# Shaping a minibinder against a RidA family protein

The target, a RidA family protein from Burkholderiales: MTESSKQPSTGGHYSLWRRAGGLIFVAGQVPRDPERNIIGDTIEEQTTAVLNNLRLVLEDAGTDFSRLVRVQVYLSDIGEFQRFNTVYAQVIGTAAPVRTTIGCALNGVRIEIDAVAEPGDAPIRPAVNS

The starting minibinder, 63 residues long: MARIIFKHKGKDSIVSIVEMEMRGKPTFFLHFYYKGKPEAFRFSSEKSARKKALSLLKKYKLI

Computed backbone of the complex, before any changes:
């Protein structure tokens, strides 16, 4: 059997995602391409780009937008909230995670998003909720 | 990967199209912002997205 770890080996100190406690925790995604160049210069363009990156990481982890539990949105300019939110709604579709959106300093981008999701096809588990 | 394939920026307006591949097929997101009012649209073809973008530019006399 040639099965081995599928996690990418990186030169950094972080994982793109980690599974723990029956959940998948996704590192903050930014609107950058694989060469780290920023994709887009407006909040609309960057929101679309960052959500595409989030989608790709969720797919790598075996899940998708429909399994999102929580997203945390960071905006470099909270005054752009309405423009961000209009695009977010169109891209995310019918997914309905809980969400917090805050304004804060970011490293050269207008938006960053981290997330928590359920696994796509988690094994059957005993029920633990009452 | 997301790619900007069209952009028109005015004083109080933005019209842009971002292409991304979803499930092996291109998807096109058209972004429109005009004087504080944002709108967004999704299309399955570049032609349809560009036609809508041109229609918006003409409707609001941005070209």
């Amino acid at each position: 059997m040639t099965e081995s770890s599928k996690q990418p080996s990186t030169g950094g100190h972080y994982s793109l995602w980690r599974r723990a406690g029956g959940l998948i925790f996704v590192a903050g995604q930014v609107p950058r391409d694989p060469e780290r160049n920023i994709i887009g210069d407006t909040i609309e363009e960057q929101t679309t780009a960052v959500l595409n990156n989030l989608r790709l990481v969720l797919e790598d982890a075996g899940t998708d937008f429909s399994r999102l539990v929580r997203v945390q949105v960071y905006l470099s300019d909270i005054g752009e909230f309405q423009r961000f939110n209009t695009v977010y709604a169109q891209v995310i579709g019918t997914a309905a995670p809980v969400r917090t959106t805050i304004g804060c300093a970011l490293n050269g981008v207008r938006i960053e998003i981290d997330a928590v999701a359920e696994p796509g096809d988690a094994p059957i588990r005993p029920a633990v909720n009452s | 990967m997301a790619r900007i394939i069209f952009k028109h920026k005015g004083k109080d307006s933005i019209v842009s199209i971002v292409e991304m591949e979803m499930r092996g097929k291109p998807t096109f997101f058209l972004h429109f912002y005009y004087k504080g009012k944002p709108e967004a649209f999704r299309f399955s073809s570049e032609k349809s997205a560009r036609k809508k973008a041109l229609s918006l530019l003409k409707k609001y006399k941005l070209i």

The site on the target combines loop residues (Asp33, Pro34 and Ile39 to Thr42) with two helical stretches, one including Glu44, Glu45, Thr48, Ala49, Asn52 and Arg55, the other Arg83, Thr86, Val87, Gln90 and Val91. The binder covers it with four strands and an N-terminal loop.

All structures and binding effects described here are computed, and none is measured. Each design makes one replacement in the reference, meaning the best design so far, and is compared with it.

## Design 1: V18W

Problem: What happens when Val18, on the binder's second strand, becomes tryptophan?

Solution: Predicted binding is far weaker. Valine rests against the target's Glu45 and Thr48, whereas tryptophan meets Ile39 and Ala49 instead. The binder moves, its Met1 leaving target Asp33 and Pro34 and its Ala2 leaving Ala49. The large ring probably cannot fit where valine sits.

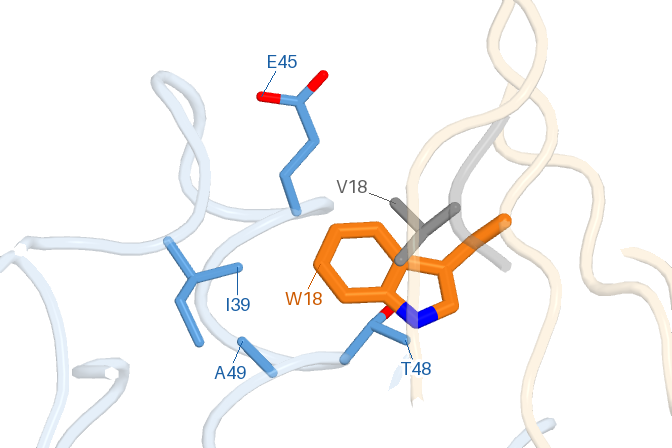
V18W near target Ile39, Glu45, Thr48 and Ala49, with the old side chain gray, the new one orange and the target's residues blue. The close-ups each come from a single predicted structure, whose polar contacts are dashed; a bond that most other predictions lack is treated as absent in the text.

## Design 2: I4L

Problem: How does leucine compare with Ile4 on the binder's first strand?

Solution: It ranks far worse. Isoleucine lies against the target's Ile39 and Glu45, but with leucine the complex cannot be modelled reliably. The two are the same size, so isoleucine's branch near the backbone, which suits strands, may be what matters.

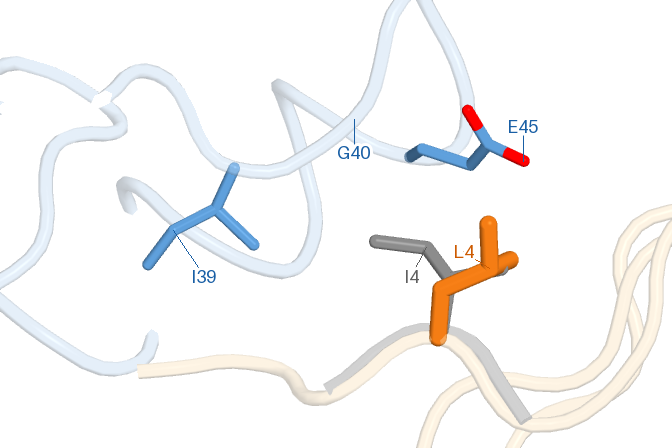
I4L laid onto the reference's pose, near target Ile39, Gly40 and Glu45.

## Design 3: I4K

Problem: What does lysine do in place of the binder's Ile4?

Solution: Predicted affinity is much lower, and again no dependable binding arrangement emerges. Lysine could in principle pair with the target's Glu45. Like leucine, however, it lacks isoleucine's shape, which may be needed to hold the strand against Ile39 and Glu45.

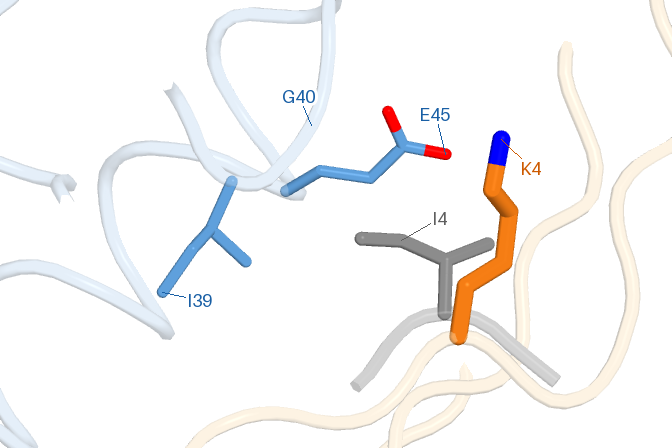
I4K laid onto the reference's pose, near target Ile39, Gly40 and Glu45.

## Design 4: E39K

Problem: What follows from reversing the charge of Glu39, on the binder's fourth strand, with lysine?

Solution: The replacement is predicted to strengthen binding and joins the reference. Both side chains only graze the target's Thr86, so contacts do not explain the gain. A more positive binder may suit a site carrying Asp41, Glu44 and Glu45.

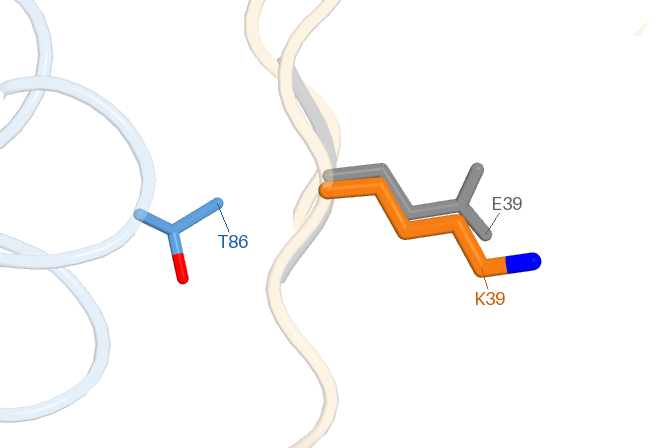
E39K beside target Thr86.

## Design 5: S55E

Problem: How does the binder respond when Ser55, in its helix, becomes glutamate?

Solution: Predicted binding is essentially unchanged, and serine stays. Neither residue makes lasting contact with the target, so the added charge probably lies too far away to matter.

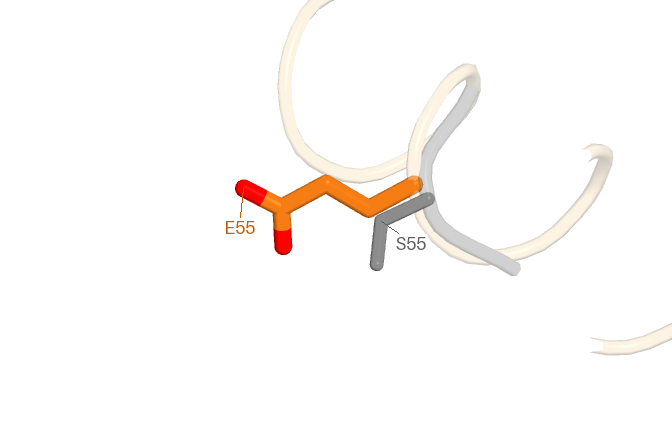
S55E, with no target residue close enough to be drawn.

## Design 6: Y33D

Problem: What is the effect of aspartate in place of Tyr33 on the binder's third strand?

Solution: It is expected to hurt greatly. Tyrosine leans on the target's Arg83. Aspartate forms a salt bridge with that arginine but also sits near the target's negative Glu44. Repulsion and the loss of the ring's broad surface probably outweigh the new pairing.

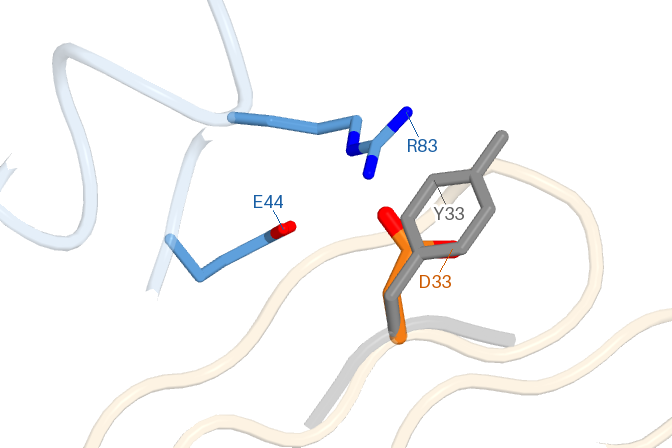
Y33D with target Glu44 and Arg83.

## Design 7: P38Q

Problem: How does glutamine fare in place of Pro38 on the binder's fourth strand?

Solution: The design ranks worse. Glutamine touches the target's Gln82, Arg83 and Thr86, just as proline does, so the contacts leave the drop unexplained.

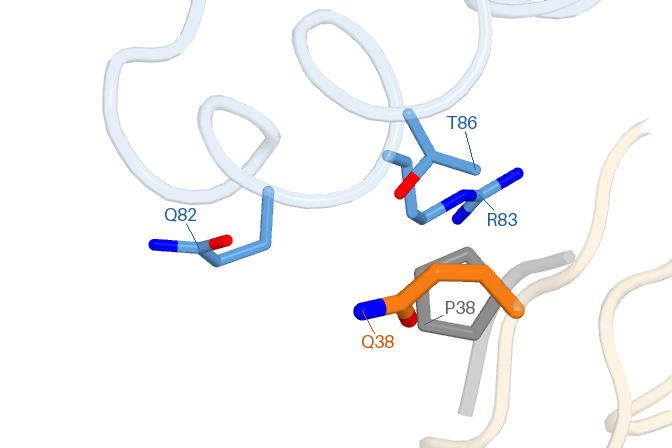
P38Q with target Gln82, Arg83 and Thr86.

## Design 8: F29Y

Problem: What does a hydroxyl do when Phe29, on the binder's third strand, becomes tyrosine?

Solution: Predicted affinity is lower. Either ring nestles against the target's Thr48, Gln90 and Val91. The hydroxyl finds no hydrogen bond with the target, so it may be shielded from water without compensation.

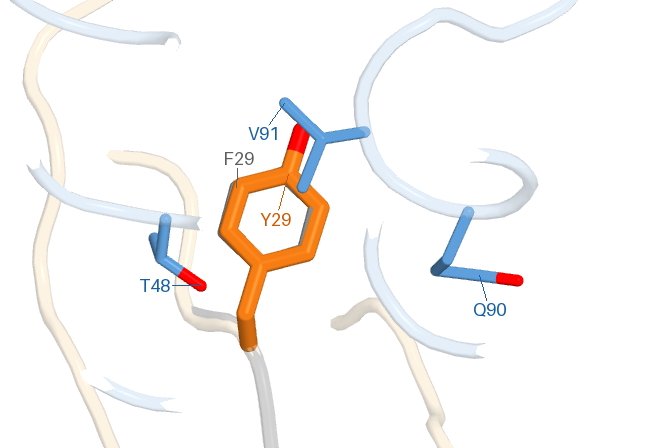
F29Y with target Thr48, Gln90 and Val91.

## Design 9: R42A

Problem: What comes of trimming Arg42, on the binder's fourth strand, to alanine?

Solution: The design ranks about level with the reference, which keeps arginine. Alanine still touches the target's Gln90, although binder Phe29 loses contact with Thr48. The long, charged side chain seems to add little here.

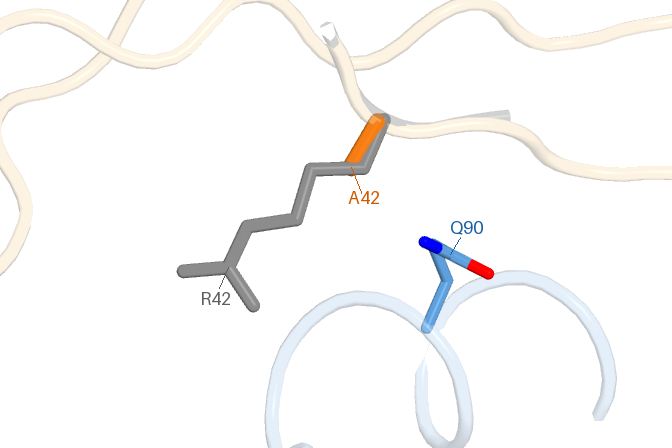
R42A beside target Gln90.

## Design 10: P38R

Problem: What if the binder's Pro38 becomes arginine?

Solution: Predicted affinity hardly moves, and proline remains. Arginine meets the same target residues, Gln82, Arg83 and Thr86. Since this long side chain is tolerated, bulk alone is unlikely to explain the glutamine result.

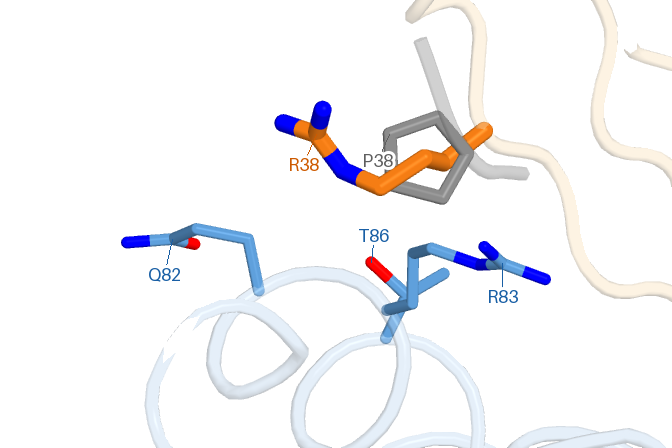
P38R with target Gln82, Arg83 and Thr86.

## Design 11: M22S

Problem: How does serine perform in place of Met22 on the binder's second strand?

Solution: It is predicted to weaken binding. Methionine only brushes the target's Arg55, Phe65 and Val91. Serine hydrogen-bonds to Arg55 and Glu59, while binder Met20 gains contact with Arg55 and Phe65. These gains do not account for the decline, though hydrogen bonds that merely replace those to water may be worth less than loose nonpolar cover.

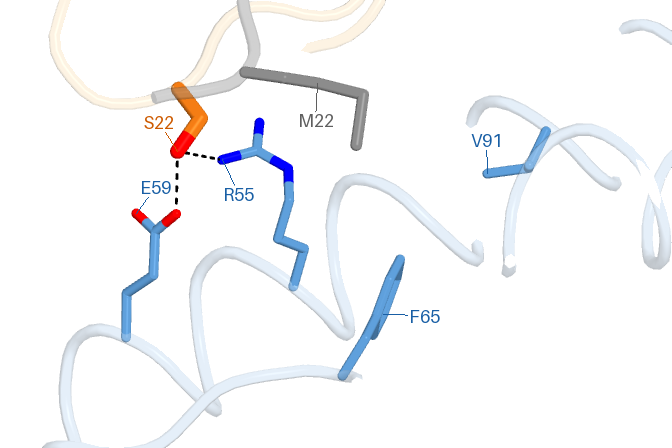
M22S with target Arg55, Glu59, Phe65 and Val91.

## Design 12: P38S

Problem: What does serine do in place of the binder's Pro38?

Solution: Predicted binding is stronger, and the replacement is carried forward. Where proline presses on the target's Gln82, Arg83 and Thr86, serine only skims Glu44, Arg83 and Thr86. Elsewhere, binder Lys9 gains a salt bridge with Asp41, and binder Ala40 reaches Val87. A small, unconstrained residue may let the sheet settle in a way that proline, glutamine and arginine do not.

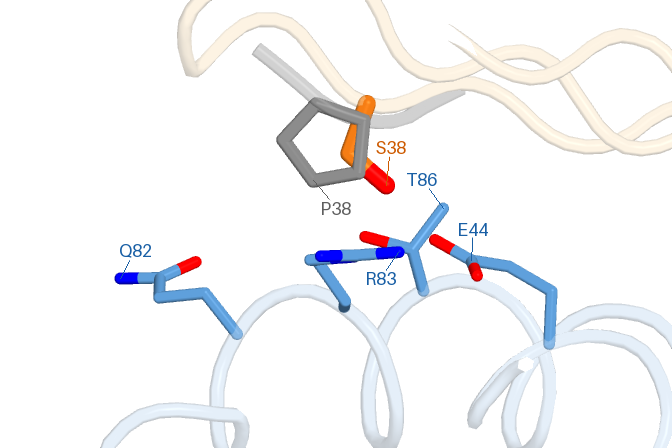
P38S with target Glu44, Gln82, Arg83 and Thr86.

## Design 13: I14L

Problem: How does leucine compare with Ile14 on the binder's second strand?

Solution: Predicted affinity is higher, so this design becomes the reference. Leucine keeps isoleucine's contact with the target's Thr42 and extends to Glu44. Binder Lys9 now touches Thr42 and binder Ser16 hydrogen-bonds to Glu45, while Met1 and Ala40 lose their respective contacts with target Ile39 and Val87. Branching farther from the backbone probably fits this spot more closely.

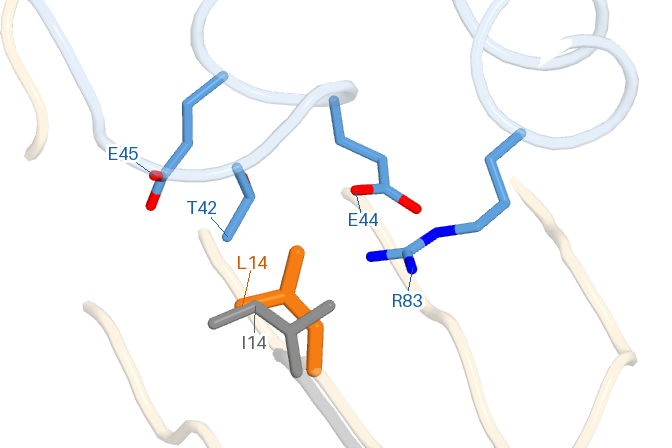
I14L with target Thr42, Glu44, Glu45 and Arg83.

## Design 14: M20N

Problem: What happens when Met20, on the binder's second strand, becomes asparagine?

Solution: The design ranks far worse. Methionine lies along the target's Asn52, whereas the asparagine variant has no trustworthy placement on the target. A short polar amide probably cannot supply the same reach and nonpolar surface.

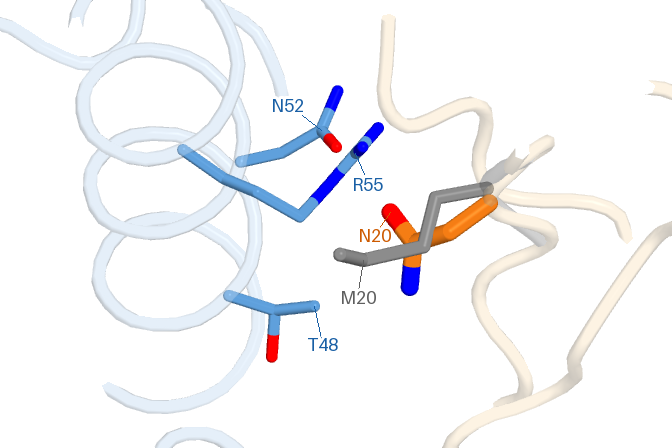
M20N laid onto the reference's pose, near target Thr48, Asn52 and Arg55.

## Design 15: M1L

Problem: What is the effect of leucine in place of Met1 in the binder's N-terminal loop?

Solution: Predicted binding is about as strong as before, and methionine is retained. Both residues rest on the target's Asp33 and Pro34, suggesting that either nonpolar shape serves at this edge.

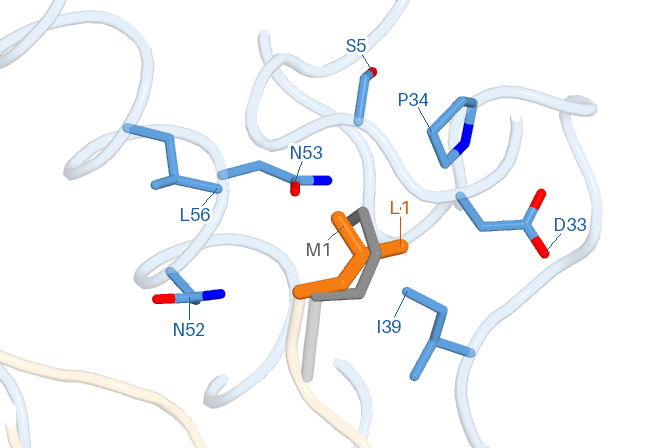
M1L with nearby target residues, including Asp33, Pro34 and Ile39.

## Design 16: V18L

Problem: How does leucine fare in place of the binder's Val18?

Solution: It ranks much the same, so valine stays. Leucine preserves the contacts with the target's Glu45 and Thr48, and binder Met20 also reaches Thr48. The position appears to have room for one more carbon, though not for tryptophan's ring.

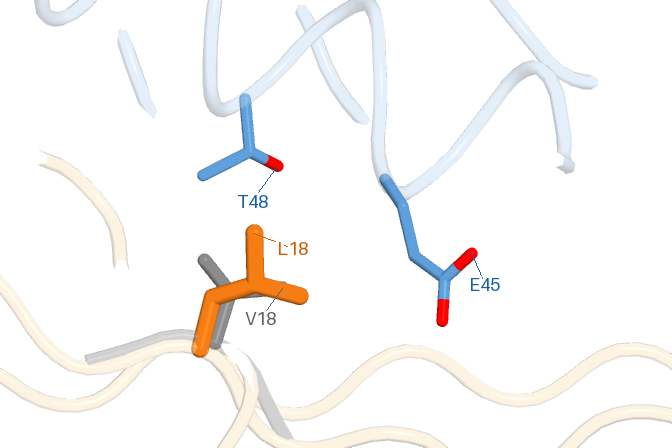
V18L with target Glu45 and Thr48.

## Design 17: K7E

Problem: What follows when Lys7, on the binder's first strand, becomes glutamate?

Solution: Predicted affinity is far lower. Lysine forms salt bridges with the target's Asp41 and Glu45, while glutamate holds no lasting contact. The binder changes position, and its Lys9 parts from target Thr42. Attraction to this acidic patch has probably turned into repulsion.

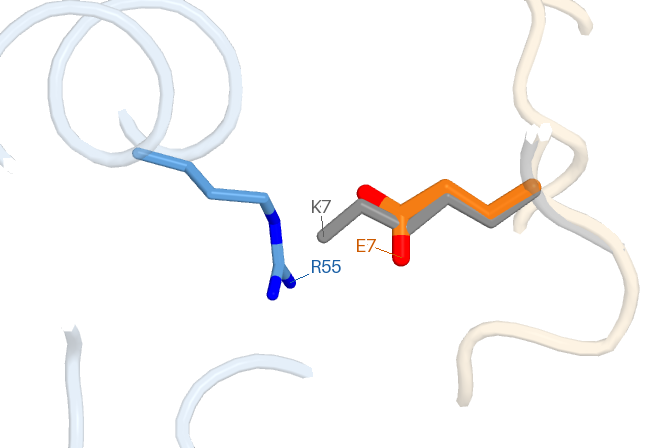
K7E with the old binder laid onto the new pose, and target Arg55 drawn.

## Design 18: S16E

Problem: What does glutamate do in place of Ser16 on the binder's second strand?

Solution: It is predicted to weaken binding sharply, leaving the bound arrangement uncertain. Serine sits against the target's Glu45 and hydrogen-bonds to it. Glutamate would probably crowd that spot and bring negative charge close to Glu44 and Glu45.

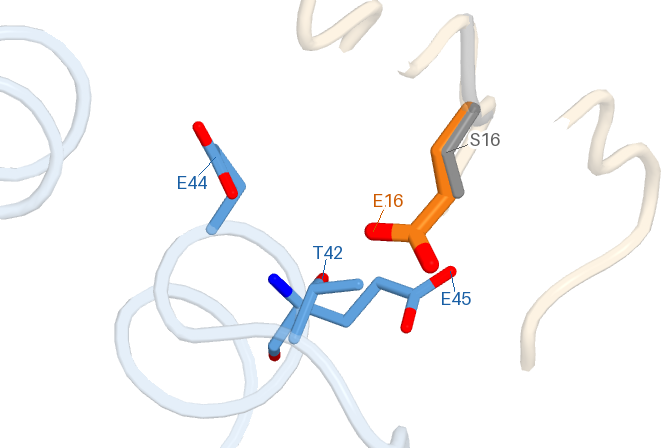
S16E laid onto the reference's pose, near target Thr42, Glu44 and Glu45.

## The resulting binder

The best design carries E39K, P38S and I14L. It ranks far better than the start, and its interface is predicted with confidence.

Its sequence: MARIIFKHKGKDSLVSIVEMEMRGKPTFFLHFYYKGKSKAFRFSSEKSARKKALSLLKKYKLI

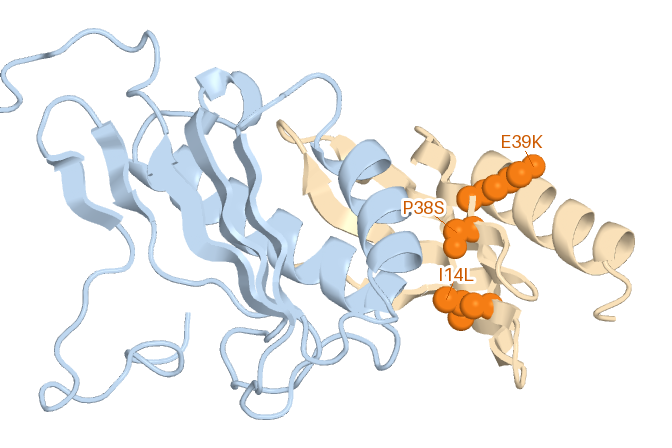
The whole final complex, with the target pale blue, the binder pale orange and the side chains that differ from the start as orange spheres.

## What this target wants

Facing the target's acidic Asp41, Glu44 and Glu45, the predictions favor positive or small polar side chains. On the binder, Lys7 pairs with Asp41 and Glu45, Lys9 pairs with Asp41, and Ser16 hydrogen-bonds to Glu45. Acidic residues at binder positions 7, 16 and 33 are to be avoided, even where one forms a salt bridge.

The predictions also favor particular shapes on the binder: isoleucine at 4, leucine at 14, valine or leucine at 18, methionine at 20 and 22, phenylalanine at 29 and tyrosine at 33. Binder His31 hydrogen-bonds to target Thr48 in the model, but is untested. Leucine or lysine at 4, a large ring at 18, and more polar replacements at 20, 22 and 29 are all expected to hurt.

Along the binder's fourth strand, predicted binding is best with serine at 38 and lysine at 39, although both touch the target only lightly. Binder positions 1, 42 and 55 tolerate the replacements tried and appear to leave the most freedom.